Student: How does a small protein grip a site made of an exposed strand edge, with backbone groups to satisfy, beside a helix bearing greasy side chains? The target is a RidA family protein from Moorena, and the binder has 67 residues.

Target: MGKRTLQTKQVMENLKLVLDHAGTSFEQVVMTRIFLTDFRYYQTVNDLYASYFNNRLPCRTTVGVMGLAGNGDIEIDLIVYCGD

Starting binder: DRWARLARGLRVRTPSGEVRVPPAPDADPSADRVELPPSPELGIERLILARDAAGRPYLEIRAYSPN

Predicted starting complex, target first:
């Protein structure tokens, strides 16, 4: 399993834990931003990201960037509704 | 009620144990937007609990791969 696959999985699994705790799920996400420092890995990241959704994908922006804080390789931002 | 509970922090079970995101200091339960502390263990740089104009709670999360 390549480094980018492991990194993406770690981010997505940690997000899942937070969403589960909040009583929500990826199905309630309304917006995603994905930032990559190396766009050659776009398809790997996209396939893994999409695997966490069952029915539909939210609006998403995915871009390559010159760098991320802390020499990071990937950032994923979400807006997700929690329900009442 | 759910907004109030989430504003008091998170207790997240991970494979390596429980990770706690503590409550925002002096959080106002009537506020429309409360930022919780970041969590390096969860790879979370920003975590915001907010309400939209209809009062519905939502999260804004900025996440990265922890090392």
């Amino acid at each position: 399993m390549g480094k980018r696959t492991l990194q993406t999985k770690q981010v997505m699994e940690n997000l899942k834990l937070v969403l589960d705790h909040a009583g929500t799920s990826f199905e309630q996400v309304v917006m995603t931003r994905i930032f990559l420092t190396d766009f050659r890995y776009y398809q790997t990241v996209n396939d893994l990201y999409a695997s966490y959704f069952n029915n539909r994908l939210p609006c998403r922006t995915t871009v390559g960037v010159m760098g991320l804080a802390g020499n990071g390789d990937i950032e994923i931002d979400l807006i997700v509704y929690c329900g009442d | 009620d759910r907004w109030a509970r989430l504003a008091r922090g998170l207790r997240v079970r991970t494979p390596s144990g429980e990770v706690r995101v503590p409550p925002a200091p002096d959080a106002d339960p009537s506020a429309d937007r409360v930022e919780l502390p970041p969590s390096p263990e969860l790879g979370i740089e920003r975590l915001i609990l907010a309400r939209d104009a209809a009062g519905r709670p939502y999260l804004e999360i900025r996440a990265y791969s922890p090392n």

Tutor: The starting design pairs its fifth strand with the target's Ile76 to Cys82, while other binder side chains lie against the target helix around Leu15 and His21. All structures and binding outcomes here are computed, not measured.

Student: The first round makes A24P/P57I in the binder. What happens?

Tutor: Predicted binding is improved, and this becomes the baseline. Position 24, in a loop, has no steady target contact before or after. Ile57, on the pairing strand, keeps proline's backbone hydrogen bond with target Cys82 and adds one with Gly83. Unlike proline, isoleucine has a backbone NH and suits a strand, which may help, though the mutations are not separated.

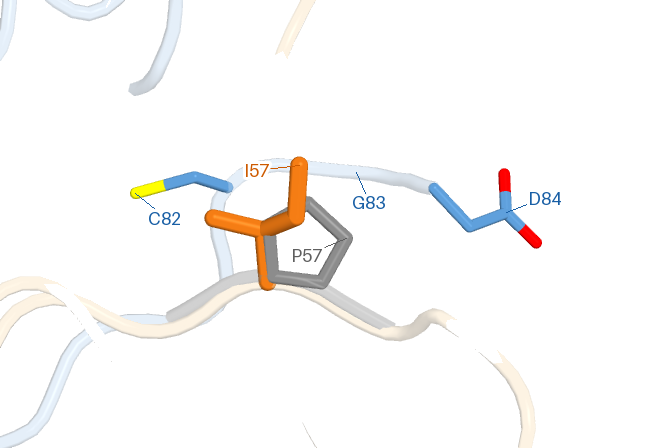
P57I beside target Cys82, Gly83 and Asp84, with the old side chain gray, the new one orange and target residues blue. The close-ups each come from a single predicted structure, whose polar contacts are dashed; the text follows the consensus of the predictions, so the two can differ.

Student: What about A63L/Y64W, along the same strand?

Tutor: Predicted affinity falls, so the baseline stays. Leu63 keeps alanine's contacts with target Leu15 and Ile76 and also reaches Asn14. Trp64 rests on target Glu75, whereas tyrosine only grazed the target. The added bulk may crowd the strand pairing.

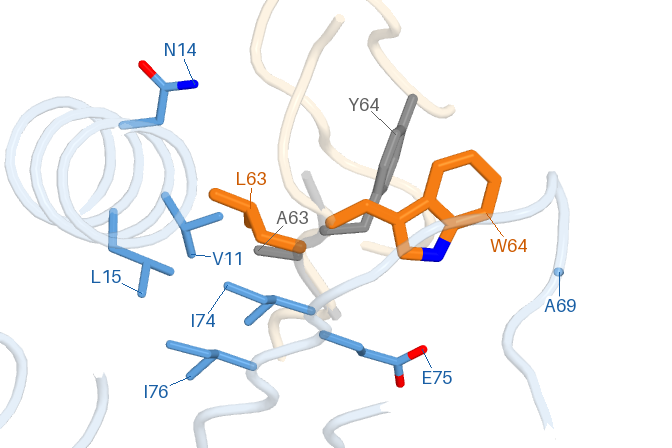
A63L/Y64W among target Val11, Asn14, Leu15, Ile74, Glu75 and Ile76.

Student: And V21I/P66E?

Tutor: The pair is predicted to improve binding and is carried forward. Position 21, in the second strand, makes no steady target contact either way. Loop residue Glu66 gains a backbone hydrogen bond to target Gln7, and binder Ile44 settles on target Val18. Removing proline may let the tail adjust.

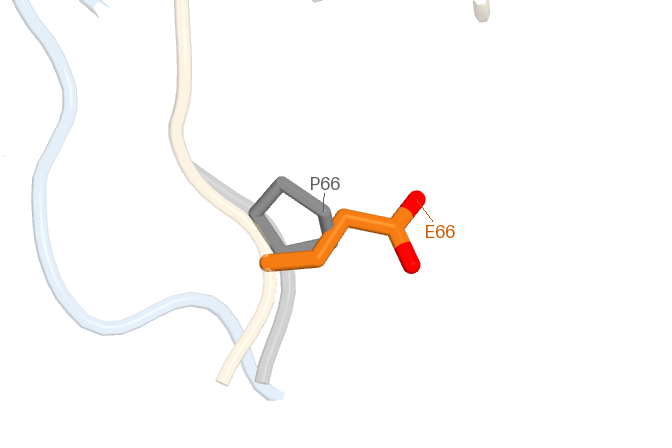
P66E, with no target residue near enough to draw.

Student: How does D1S/G43L fare?

Tutor: Predicted binding is essentially unchanged, and neither is kept. Position 1 stays clear of the target. Leu43, in the fourth strand, meets target Gln10, where glycine only brushed Asn14, but a polar partner probably offers leucine little.

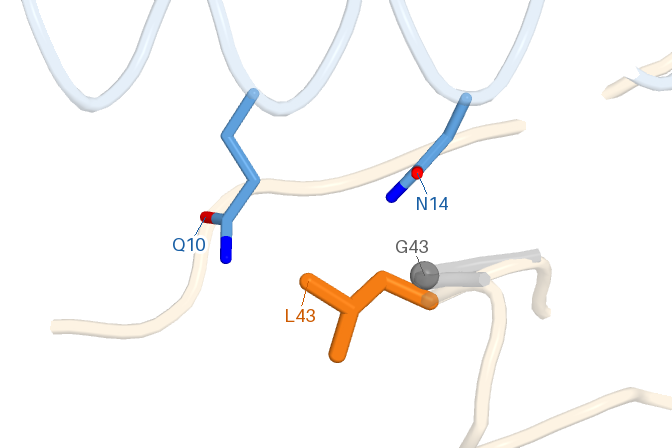
G43L near target Gln10 and Asn14.

Student: What does P29I/P37A do?

Tutor: Predicted affinity rises, making this the new baseline. Neither loop position touches the target steadily, before or after, although binder Leu42 now nestles against target Asn14. The contacts do not really explain the gain, which may come through the binder's own shape.

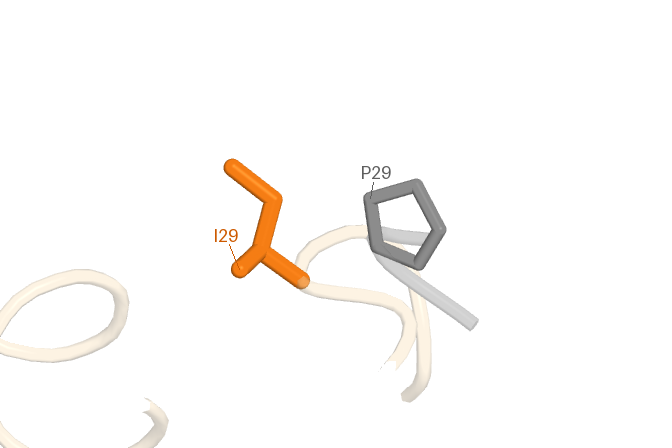
P29I, with no target residue within drawing range.

Student: Next is L6A/E66R.

Tutor: It scores below the baseline in predicted binding. In the binder's helix, Leu6 covered target Ala22, and alanine no longer reaches it. Arg66 makes a backbone hydrogen bond to target Gln10, while Glu66 by now only skims Gln7. The lost hydrophobic contact is a plausible cause.

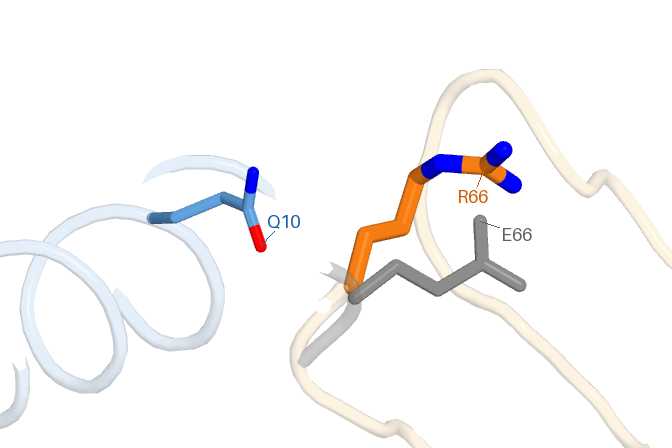
E66R next to target Gln10.

Student: What comes of I44T/Y58F?

Tutor: Predicted affinity holds level, so the baseline stands. Thr44, in the fourth strand, gives up most of isoleucine's contact with target Val18. On the pairing strand, Phe58 still lies on target Tyr81 and adds Ile79. The tyrosine hydroxyl seems dispensable, though a gain and a loss could be cancelling.

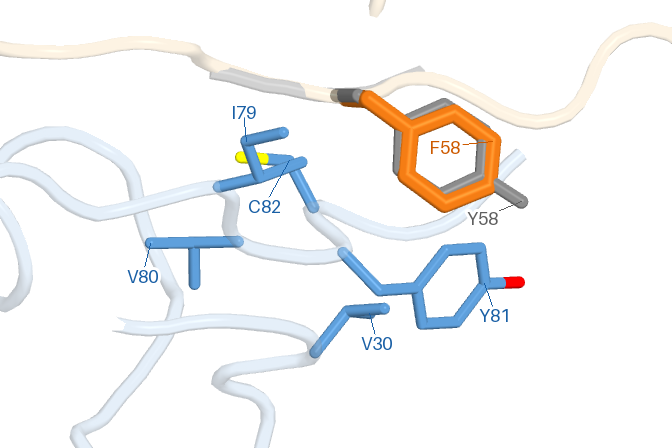
Y58F with target Val30, Ile79, Val80, Tyr81 and Cys82.

Student: And E45M/A63G?

Tutor: Predicted binding is again about the same, with nothing retained. Met45, in the fourth strand, replaces a like-charge approach to target Glu75 with packing. Gly63 keeps the backbone bond to target Ile76 but loses Leu15. Relief of repulsion may offset the missing methyl group.

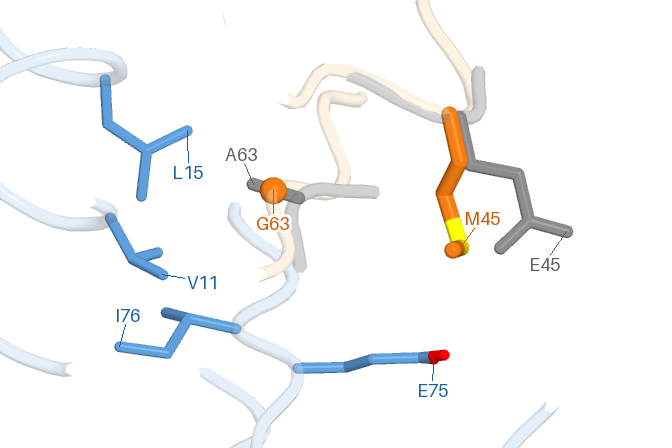
E45M/A63G with target Val11, Leu15, Glu75 and Ile76.

Student: What is the result for V12A/E60M?

Tutor: These mutations are predicted to impair binding. Val12, in the first strand, spans target Leu17 and His21, but alanine reaches only Leu17. Met60, on the pairing strand, leans on target Ile79, which glutamate hardly met. That apparently fails to make up for thinner cover of the helix.

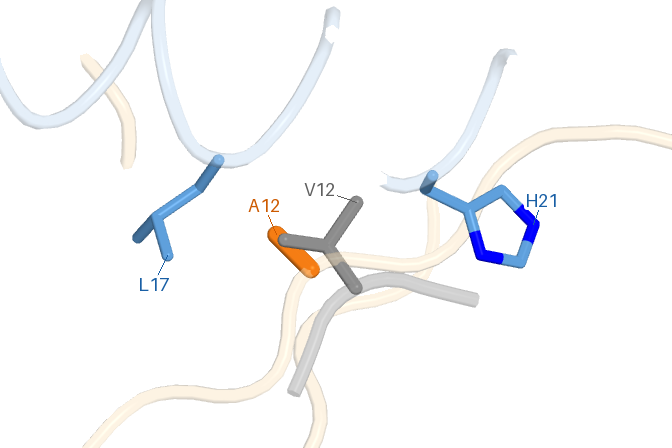
V12A facing target Leu17 and His21.

Student: How about V12S/Y58I?

Tutor: Predicted affinity falls sharply. Small, polar Ser12 scarcely reaches target Leu17 or His21. Ile58 loses the ring's contact with target Tyr81 and only brushes Ile79 and Val80. Packing weakens on both helix and strand, which probably explains the size of the drop.

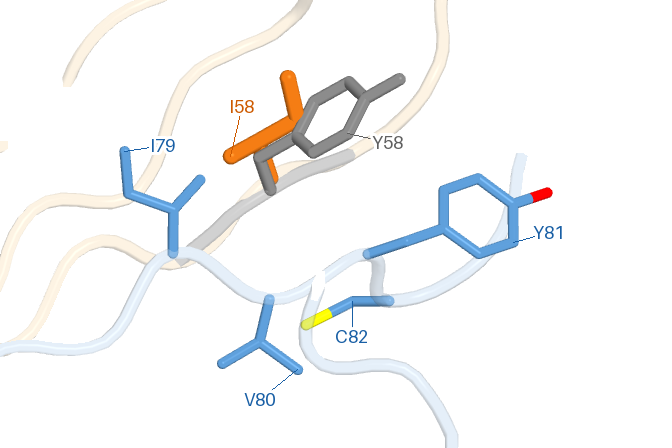
Y58I alongside target Ile79, Val80, Tyr81 and Cys82.

Student: What follows from R2V/R56V?

Tutor: Predicted binding is effectively unchanged, so both arginines stay. Val2, in the helix, cannot make arginine's hydrogen bond to the target Cys82 backbone, but binder Arg5 picks one up with target Ala22. Val56, on the pairing strand, touches target Tyr81 as arginine did. Neither charge looks essential.

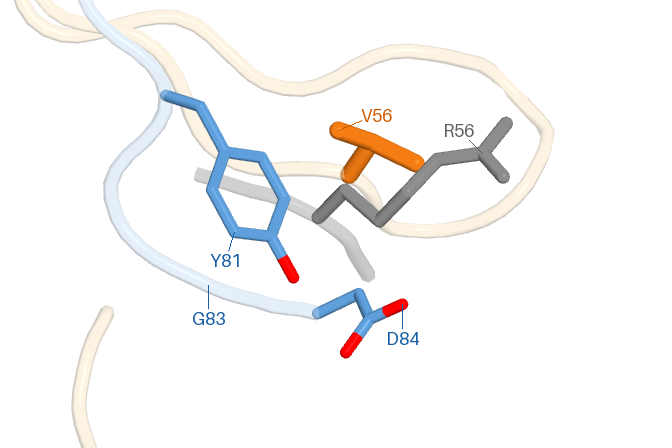
R56V near target Tyr81, Gly83 and Asp84.

Student: And I61R/S65A?

Tutor: The design scores far below the baseline in predicted affinity. Arg61 keeps the backbone bond with target Leu78 and the contact with Leu15, and adds Val18, but it brings a charge among hydrophobic side chains. In the tail, Ala65 loses serine's side-chain hydrogen bond to the target Ile74 backbone. I suspect the cost of burying arginine, though either mutation could contribute.

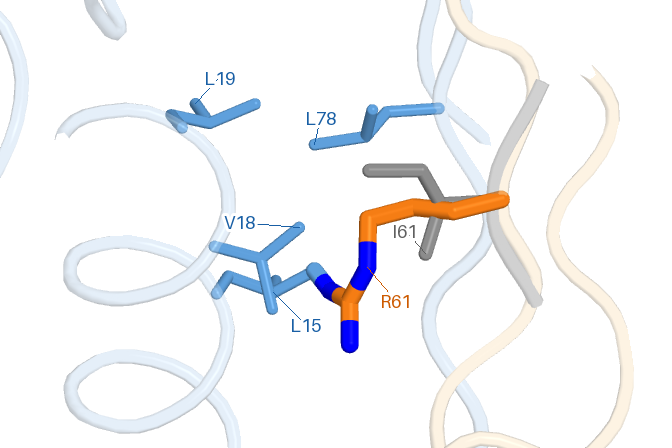
I61R among target Leu15, Val18, Leu19 and Leu78.

Student: Where does R13E/R62K land?

Tutor: Level with the baseline in predicted binding, so it is not adopted. Position 13, in the first strand, bonds to target His21 through its backbone, which glutamate does equally well. Lys62, on the pairing strand, preserves arginine's salt bridges with target Glu75 and Asp77.

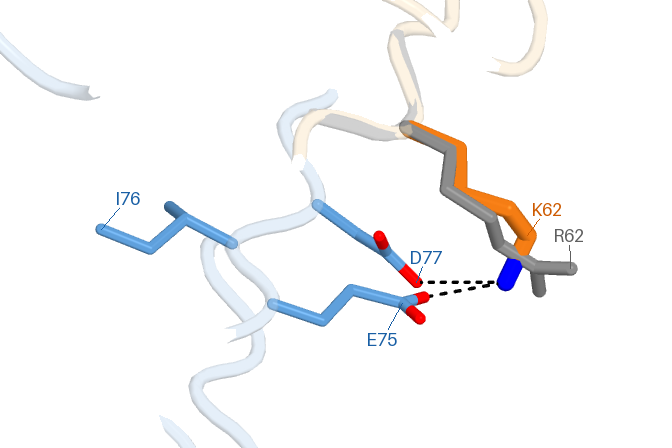
R62K across from target Glu75, Ile76 and Asp77.

Student: What about R13N/I44W?

Tutor: Predicted binding is greatly reduced. Asn13 retains the backbone bond to target His21. Trp44 sits on target Val18 as isoleucine did, but binder Leu42 loses its packing on target Asn14. Since position 13 tolerated glutamate, an oversized tryptophan is the likelier cause.

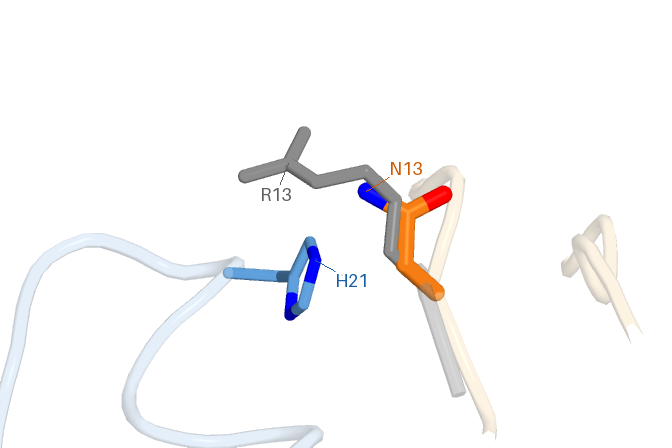
R13N beside target His21.

Student: And L6Q/R56Y?

Tutor: Predicted affinity drops. Gln6 trades leucine's packing on target Ala22 for a hydrogen bond to its backbone. Tyr56 keeps target Tyr81 and adds Asp84. As with L6A, losing the hydrophobic contact may be the cost, although neither replacement comes alone.

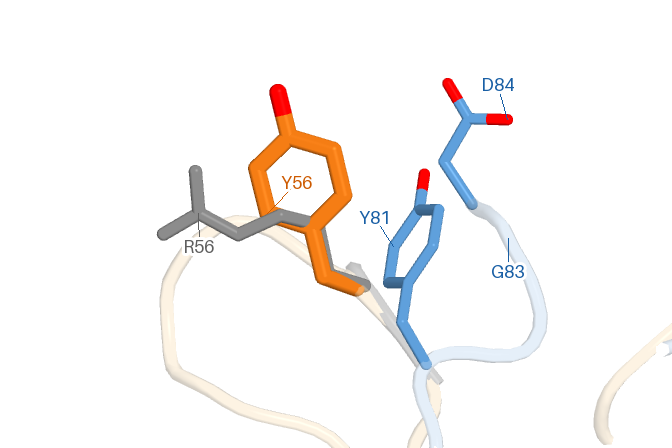
R56Y with target Tyr81, Gly83 and Asp84.

Student: How does I57P/E60R compare?

Tutor: It is predicted to impair binding. Restoring Pro57 removes the backbone bond and packing with target Gly83. Arg60 reaches target Ile79 but puts a positive charge near the target's Arg33. Shorter pairing and repulsion could both matter.

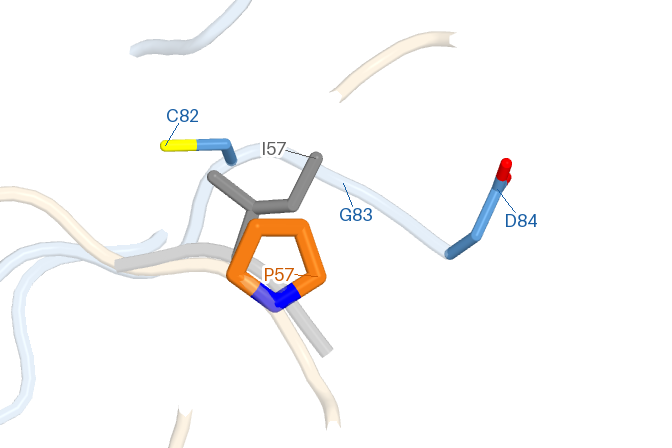
I57P against target Cys82, Gly83 and Asp84.

Student: And I57M/R62H?

Tutor: Predicted binding barely moves, and the baseline remains. Met57 keeps the backbone bonds with target Cys82 and Gly83 while its side chain shifts toward Asp84. His62 still touches target Asp77 but forms neither salt bridge. This suggests that backbone pairing matters more here than those charges.

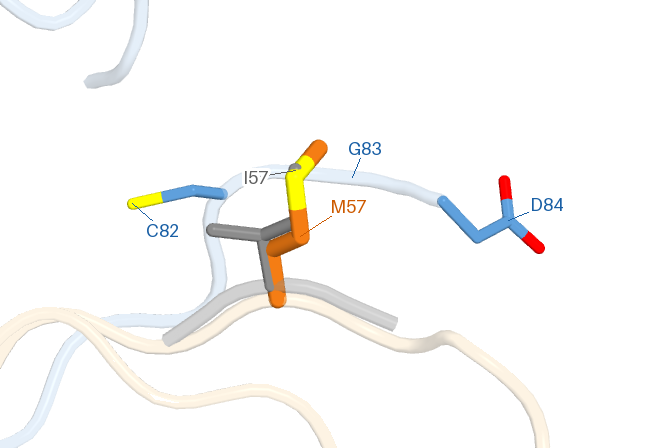
I57M by target Cys82, Gly83 and Asp84.

Student: Which design comes out best overall?

Tutor: The one from round five, carrying V21I/A24P/P29I/P37A/P57I/P66E. Its predicted binding is far better than the starting design's, and its modelled interface is confident.

Final binder: DRWARLARGLRVRTPSGEVRIPPPPDADISADRVELAPSPELGIERLILARDAAGRIYLEIRAYSEN

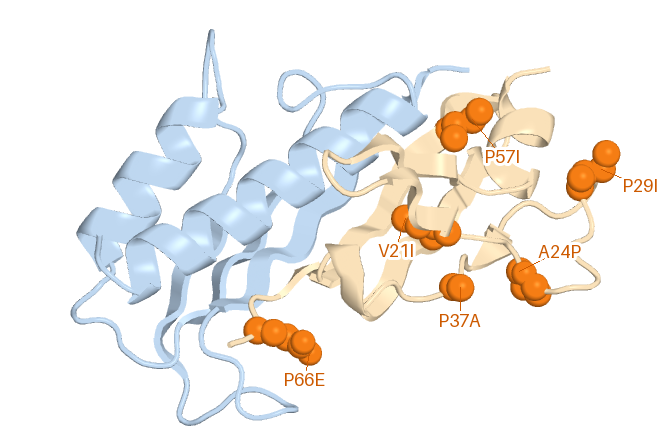
The final complex, with the target pale blue, the binder pale orange and side chains that differ from the start as orange spheres.

Student: So what does this target want from a binder?

Tutor: The predictions favor a long backbone pairing, with binder positions 57, 59, 61, 63 and 65 running along the target from Gly83 to Ile74. Position 57 suits a residue with a backbone NH, such as isoleucine or methionine, and position 58 an aromatic ring beside target Tyr81.

Against the target helix, they favor moderate hydrophobic side chains: binder Leu6 on Ala22, Val12 on Leu17 and His21, Ile44 on Val18, and Ile61 with a small residue at 63 on Leu15. Binder positions 2, 13, 56 and 62 look more forgiving.

They disfavor shrinking 6 or 12 or making them polar, adding bulk at 44 or 63, placing a charge at 61, and putting proline at 57. Because the mutations come in pairs, each of these preferences is an inference.